Researcher: The target is an integration host factor-like helix-two turn-helix domain-containing protein from Collinsella, or possibly one domain of it: MSLPFASSTDASTSHTRGAPEMIPNRTTDQRRKSLDKAATVRKERAIIRKDLKIGLMTFEQMLKLADAGCQAAASMRVKQAIGSMPGYGFAKTQQLMRDLHIADGKRVKGLGVRQRAALLEVFGC

The starting binder is a nanobody: EVQLVESGGGLVQAGESLRLSCAASGSTDVEIRHGWYRQPPGKQREGVAAINYDGSTNYAESVKGRFAISKANAKNTVYLQMNSLRPEDTAVYYCKVLVMLKDYWGQGTQVTVSS

Predicted complex (target, then binder):
Amino acid sequence: MSLPFASSTDASTSHTRGAPEMIPNRTTDQRRKSLDKAATVRKERAIIRKDLKIGLMTFEQMLKLADAGCQAAASMRVKQAIGSMPGYGFAKTQQLMRDLHIADGKRVKGLGVRQRAALLEVFGC
Amino acid sequence: EVQLVESGGGLVQAGESLRLSCAASGSTDVEIRHGWYRQPPGKQREGVAAINYDGSTNYAESVKGRFAISKANAKNTVYLQMNSLRPEDTAVYYCKVLVMLKDYWGQGTQVTVSS
């Protein structure tokens, strides 16, 4: 069968989560564990962003969570964290990133001492 | 494994008060932050109040001045005092605790506020 099966067998794969359920193997189990952990962190990060937006969490409190080992806070993109603060849309977030010389892909755990102090000046005072 | 049990929900009239309780058990790690969230009928879940490890508290703007969160450490219980209730406070209220990297949620308690 050298012709592609790309189209016609989709019905047999669409009713499951993709992997055979009845015969677990180490590759399938390892991938499931990794996906569960990543999904948990992603869900917690989304909650943090919503909490920042409505003032349920301050920027300083988010930094303290990151320092305490909360992966959701520590691994968050700084752009996403700033953009979650009240009054910060895309343009204002990008301007602050430029003003503080924060690289576009920077994560909270990667913030330098001066960058942290500047962000706390903007949001914490 | 943390287990959360909420109580104190019910039907009240506008202007009345309720106190929700969230008793936590089974935690062996530091509870970093406790929160109350609510899901109004047909709407997305939204944050209401939080109390942090250092005792500081935070509130959604819509409940500031009416709701108060507190924690009784000896009972490992978090409370949400809800005063001056309004029909728009009608929701299922969920307790949440953050322990290290994992959230734990209660099963929810219904609060209904009639006019």

Numbering is sequential along each chain, with no antibody scheme. What is the site like?

Modeller: It spans target helices and loops from Lys37 to Gln71, mixing charged residues such as Glu44, Asp51 and Lys64 with nonpolar Ile47, Leu56, Met57 and Leu65. The starting nanobody, our first lead, has no reliable pose. All structures and outcomes here are computed, and none is confirmed by experiment.

Researcher: What happens with tyrosine in place of Asn58 and phenylalanine in place of Tyr59 in CDR2, plus tyrosine in place of Asp103 in CDR3?

Modeller: The mutant ranks worse. Neither version docks convincingly, so contacts cannot explain why.

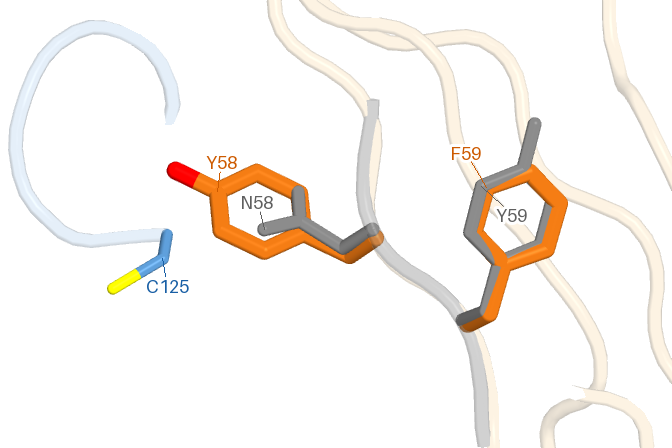
Binder positions 58 and 59 with target Cys125; close-ups show old side chains gray, new ones orange and target residues blue. Only one of the repeated predictions is pictured each time, with dashes for its possible hydrogen bonds; some don't hold up in repeat predictions, and the text doesn't count them.

Researcher: And tyrosine in place of Arg33, in CDR1?

Modeller: A predicted loss, again with no dependable pose to interpret.

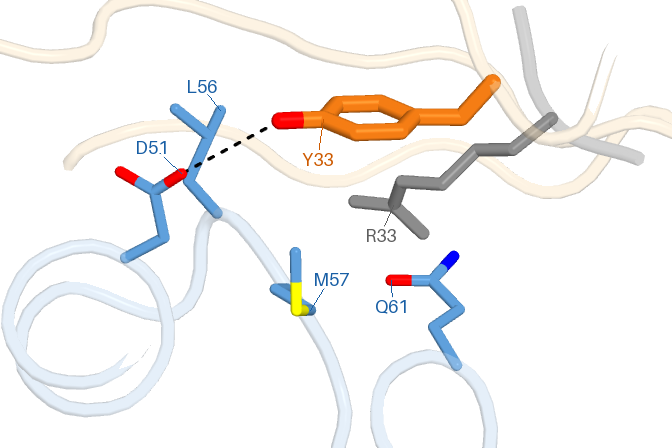
Tyrosine in place of Arg33, with target Asp51, Leu56 and Met57.

Researcher: Glutamate in place of Leu101, in CDR3?

Modeller: It ranks better and becomes the current lead. A credible pose appears, with binder Arg33 pairing with target Asp51. Glu101 only grazes the target's Gly69, Cys70 and Gln71, so its own contacts hardly explain the gain.

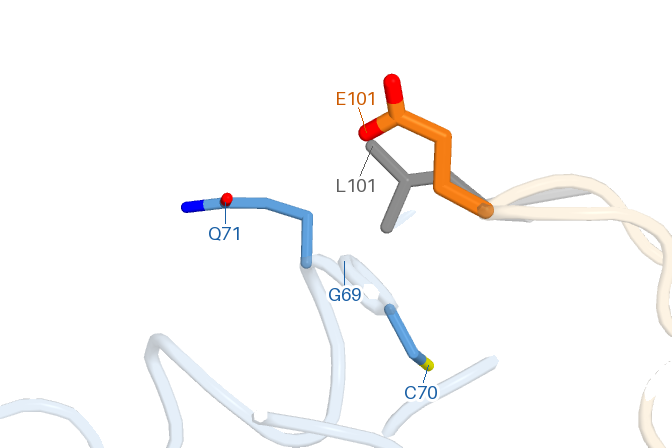
Glutamate in place of Leu101, with target Gly69, Cys70 and Gln71.

Researcher: On that lead, leucine in place of Arg33?

Modeller: Computed binding goes down sharply, and the pose is lost. Besides its salt bridge, the arginine hydrogen-bonds to the target's Leu56 backbone and rests on Met57. Leucine can supply neither polar interaction.

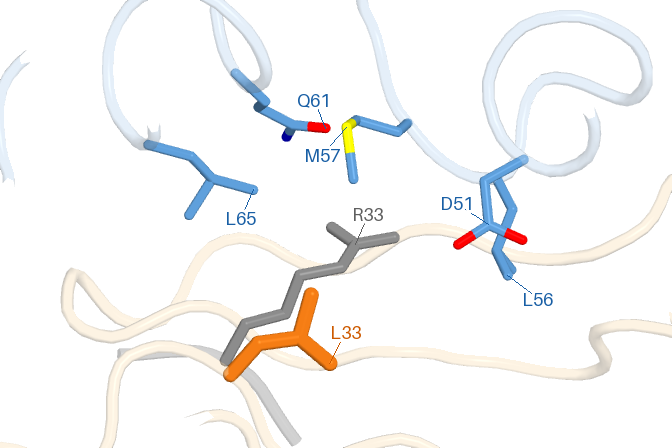
Leucine in place of Arg33, with target Asp51, Leu56 and Met57.

Researcher: What about tyrosine in place of Arg33, now alongside Glu101?

Modeller: It ranks far worse, without a settled pose. Tyrosine can donate a hydrogen bond but offers target Asp51 no positive charge.

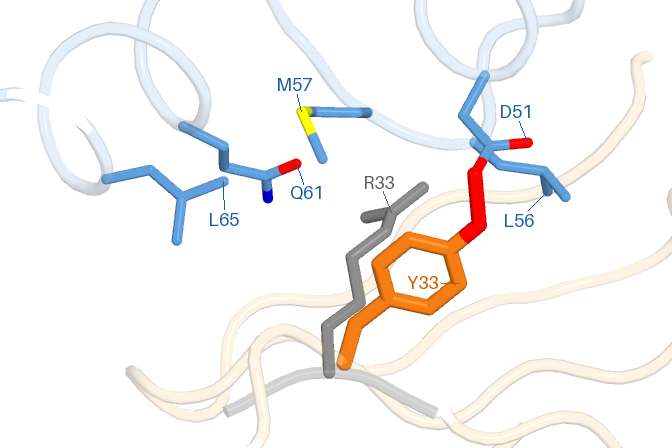
Tyrosine in place of Arg33, with target Asp51, Met57 and Leu65.

Researcher: Glutamate in place of Asp54 in CDR2, with asparagine in place of Lys96 and aspartate in place of Glu101 in CDR3?

Modeller: The mutant ranks worse and docks uncertainly. In the current lead, Asp54 forms a salt bridge with target Lys64, and Lys96 brushes target Ile47. Both acids keep their charge, so reach may matter, but the changes cannot be separated.

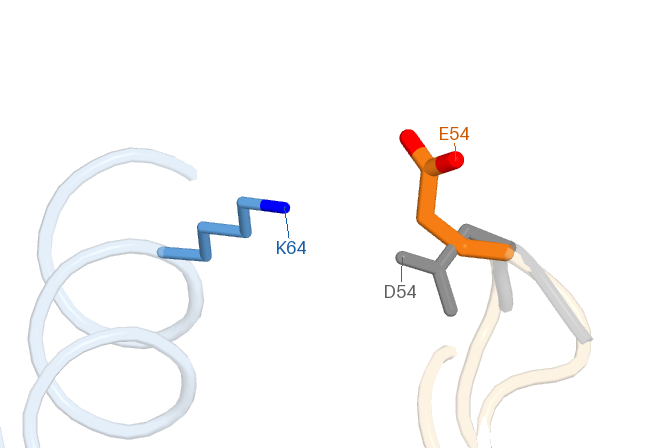
Glutamate in place of Asp54, with target Lys64.

Researcher: Proline in place of Asn52 in CDR2, tyrosine in place of Asn58, and arginine in place of Leu98 in CDR3?

Modeller: A large predicted loss, with no clear pose. Asn52 only skims target Gln61, whereas Asn58 hydrogen-bonds to it and lies against target Leu56. Leu98 packs against target Leu65. Any of the changes could be responsible.

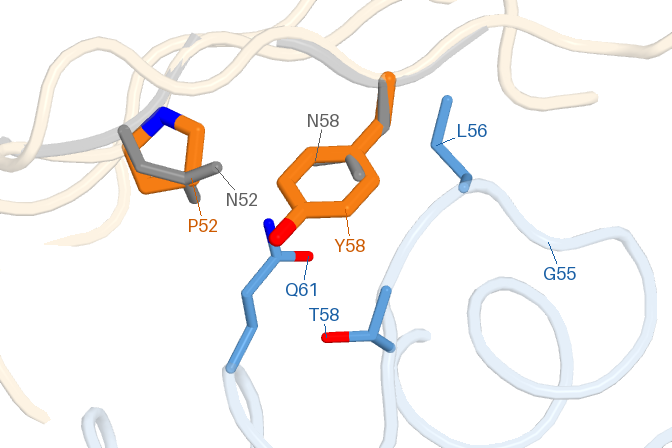
Proline in place of Asn52 and tyrosine in place of Asn58, with target Leu56 and Gln61.

Researcher: Leucine in place of Asn58, alone?

Modeller: This ranks far worse, and the docking becomes unreliable. Leucine is similar in size but cannot hydrogen-bond to target Gln61, which suggests the amide matters.

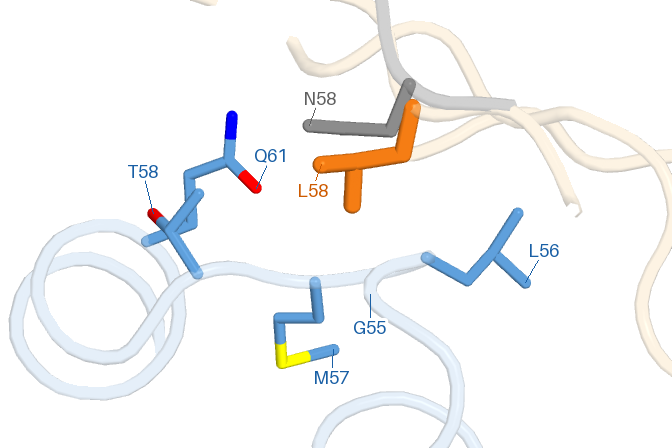
Leucine in place of Asn58, with target Leu56 and Gln61.

Researcher: Leucine in place of Ile32 in CDR1, proline in place of Ala50 in CDR2, and glutamate in place of Asp103?

Modeller: Computed binding falls steeply, leaving no trustworthy pose. In the current lead, Ile32 sits against target Leu65, Ala50 grazes target Leu56, and Asp103 lies against the like-charged target Glu44. Proline might distort its strand, and glutamate keeps the potential repulsion, but neither is isolated.

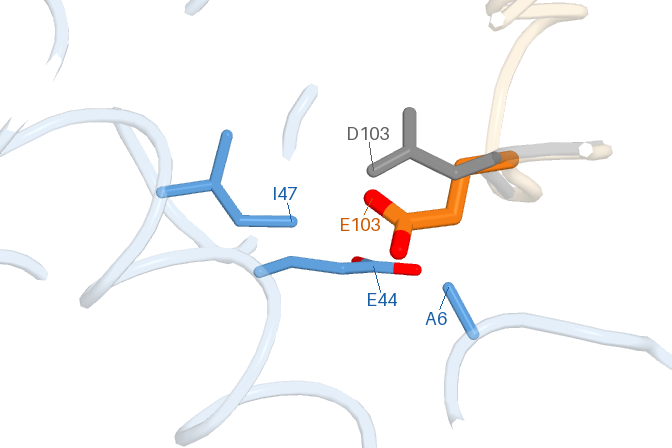
Glutamate in place of Asp103, with target Glu44 and Ile47.

Researcher: Leucine in place of Ile32, alone?

Modeller: A large predicted gain makes this the current lead. The side chain trades target Leu65 for Cys70, while binder Tyr53 in CDR2 gains packing against target Leu65 and Ala68 and a hydrogen bond to the Lys64 backbone. Moving the side-chain branch apparently lets both loops settle. The preceding loss therefore likely involves its other changes.

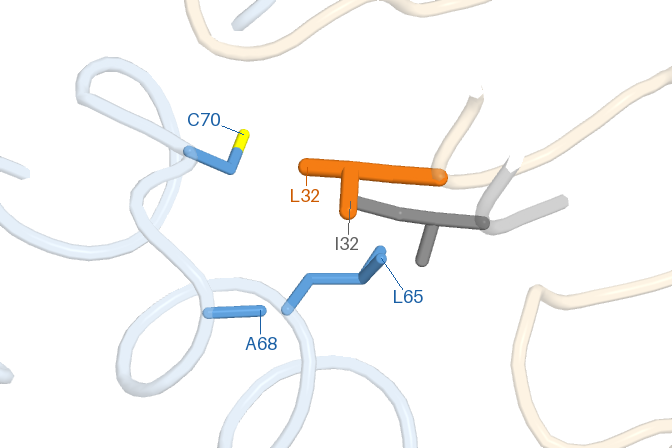
Leucine in place of Ile32, with target Leu65, Ala68 and Cys70.

Researcher: With Leu32 present, leucine in place of Arg33?

Modeller: It ranks far worse and loses the pose. The arginine now also leans on target Leu65, but a purely nonpolar replacement seemingly cannot make up for its bonds to target Asp51 and Leu56.

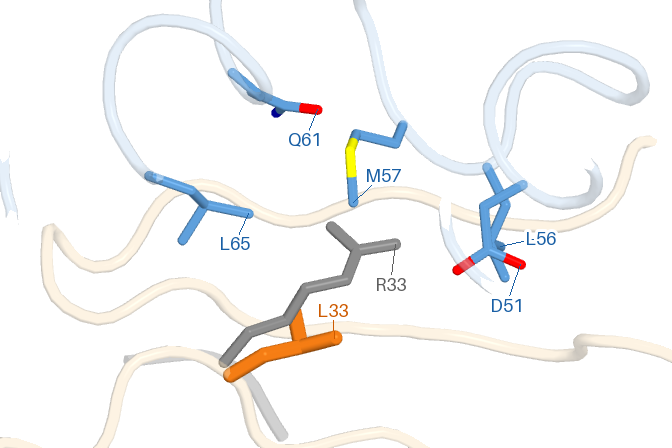
Leucine in place of Arg33, with target Asp51, Leu56 and Leu65.

Researcher: Arginine in place of Leu98, by itself?

Modeller: Computed binding drops heavily, and no firm pose remains. Leu98 fits against the target's Glu44 and Cys70. Despite the nearby acid, a long, charged side chain probably suits this space poorly.

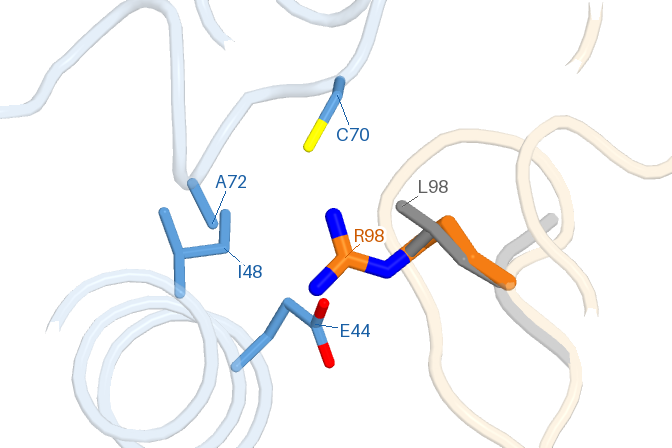
Arginine in place of Leu98, with target Glu44 and Cys70.

Researcher: Glycine in place of Leu32, isoleucine in place of Asn58, and methionine in place of Glu101?

Modeller: The mutant ranks far worse, with its placement uncertain. Glycine removes the side chain touching target Cys70, isoleucine cannot hydrogen-bond to Gln61, and methionine replaces a residue resting on Gln71. Their shares of the loss are unknown.

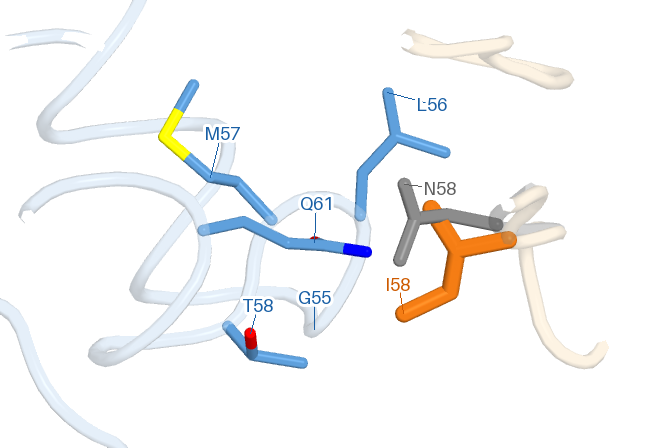
Isoleucine in place of Asn58, with target Leu56 and Gln61.

Researcher: In CDR3, serine in place of Met100, valine in place of Glu101, and glycine in place of Lys102?

Modeller: A predicted gain, and all three carry forward in the current lead. Met100 packed against target Gly69, whereas Ser100 makes a backbone-to-backbone hydrogen bond with target Gln71. Val101 keeps the Gln71 contact and adds target Lys37, while Gly102 retains only a trace of the lysine's contact with target Thr40. Elsewhere, binder Leu98 gains target Leu65, and binder Trp105 leaves target Ile47. Smaller residues may seat the loop better, though no single change earns the credit.

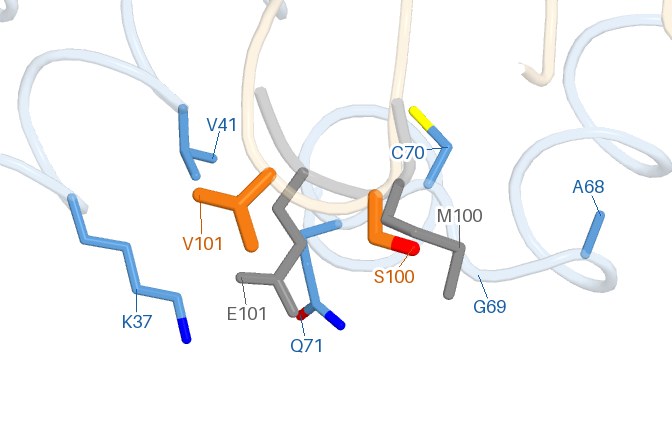
Serine in place of Met100 and valine in place of Glu101, with target Lys37, Gly69 and Gln71.

Researcher: Phenylalanine in place of Leu32, with glycine in place of Asp54 and leucine in place of Thr57 in CDR2?

Modeller: It ranks far worse and has no convincing pose. The ring may crowd target Cys70, and glycine cannot form the salt bridge to target Lys64. Thr57 has only a glancing contact with target Gln61. The cause is unresolved.

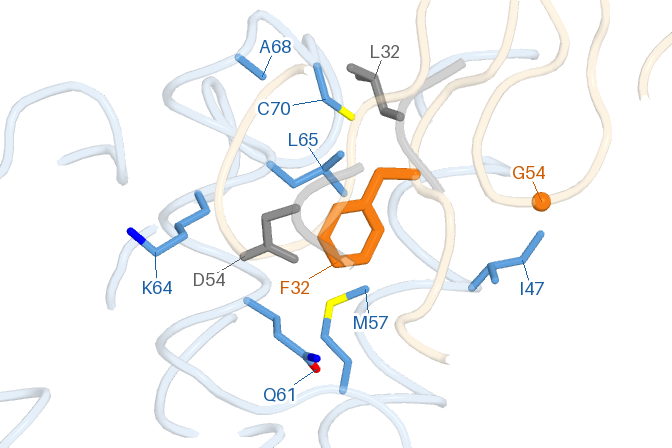
Phenylalanine in place of Leu32 and glycine in place of Asp54, with target Lys64 and Cys70.

Researcher: Tryptophan in place of Arg33, glutamine in place of Thr57, and tyrosine in place of Val101?

Modeller: Computed binding goes down, although the pose holds. Trp33 covers the target's Leu56, Met57 and Leu65 but lacks arginine's salt bridge and hydrogen bond, a plausible cost. Gln57 finds no steady partner, and Tyr101 keeps valine's contacts. Binder Tyr37 and Ala50 gain packing, while Lys96 loses target Ile47.

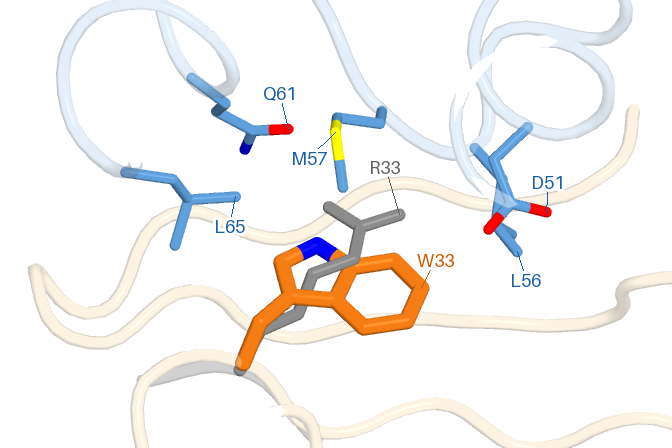
Tryptophan in place of Arg33, with target Asp51, Leu56, Met57 and Leu65.

Researcher: Proline in place of Arg33, glutamine in place of Asn52, and valine in place of Leu98?

Modeller: The predicted loss is large, and the docking is no longer dependable. Losing arginine could suffice, given the earlier mutants. Valine may also fall short of Leu98's target partners, Glu44, Leu65 and Cys70, while Asn52 has only faint contacts to lose.

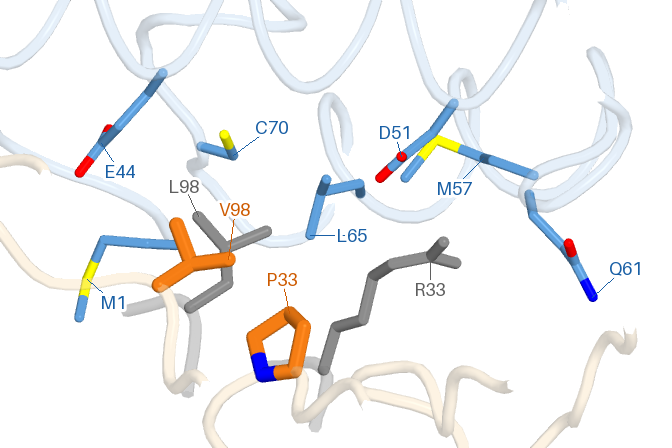
Proline in place of Arg33 and valine in place of Leu98, with target Glu44, Asp51 and Leu65.

Researcher: Phenylalanine in place of Tyr53?

Modeller: It ranks about the same, so the current lead keeps tyrosine. The hydrogen bond to the target's Lys64 backbone disappears, but the ring still lies on Lys64, Leu65 and Ala68. Packing seems to matter more than the hydroxyl.

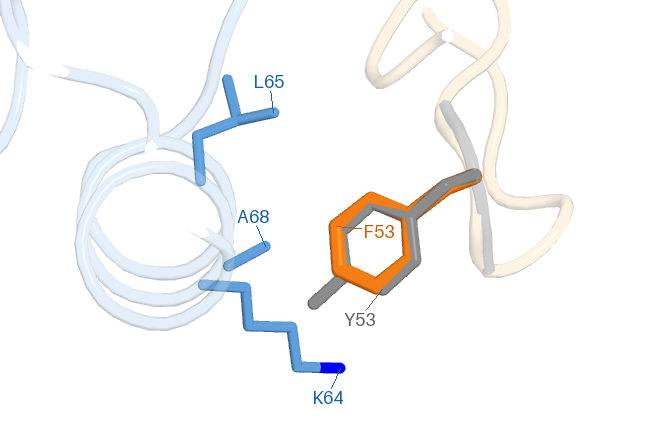
Phenylalanine in place of Tyr53, with target Lys64, Leu65 and Ala68.

Researcher: Isoleucine in place of Asn58, alone?

Modeller: That ranks far worse. Isoleucine still touches target Leu56 but loses the hydrogen bond to Gln61. The pose shifts, binder Ser56 also loses its bond to Gln61, and Tyr53 leaves target Lys64. Asparagine appears to hold CDR2 in position.

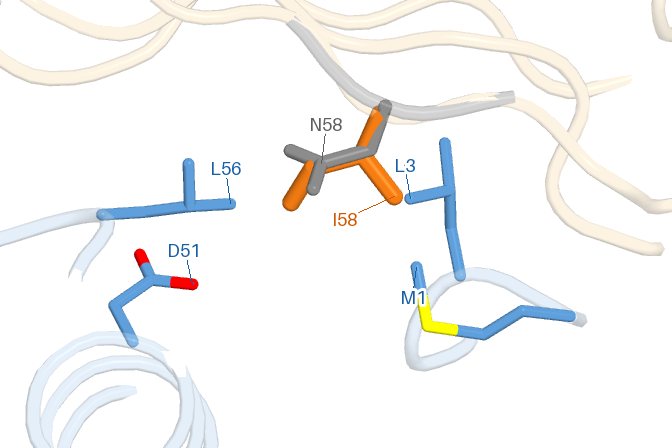
Isoleucine in place of Asn58, with target Asp51 and Leu56.

Researcher: Which design ranks best overall?

Modeller: The one carrying Leu32, Ser100, Val101 and Gly102, which has a confident predicted interface and ranks far better than the start: EVQLVESGGGLVQAGESLRLSCAASGSTDVELRHGWYRQPPGKQREGVAAINYDGSTNYAESVKGRFAISKANAKNTVYLQMNSLRPEDTAVYYCKVLVSVGDYWGQGTQVTVSS

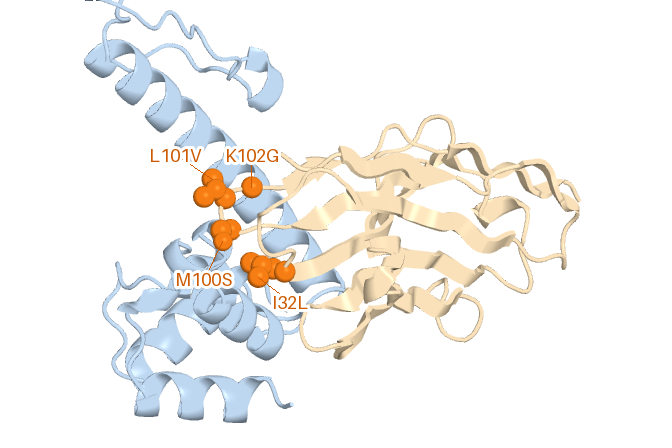
The final complex, with the target pale blue, the binder pale orange and side chains that differ from the start as orange spheres.

Researcher: What does this target want from a binder?

Modeller: The predictions favor polar anchors around snug nonpolar packing. The best-supported anchors are binder Arg33, facing target Asp51 and the Leu56 backbone, and binder Asn58, facing target Gln61. Leucine suits position 32 against target Cys70, and position 98 against Glu44, Leu65 and Cys70. An aromatic ring at 53 covers target Lys64, Leu65 and Ala68, and small residues at 100 to 102 are favored as a group.

The model also pairs binder Asp54 with target Lys64, Lys96 with Glu44, framework Tyr37 with Asp51, and Ser56 with Gln61, though none is tested alone. Binder Asp103 remains beside the like-charged target Glu44, at an unknown cost. The predictions argue against giving up the positive charge at 33, replacing the amide at 58 with a nonpolar group, or putting arginine at 98.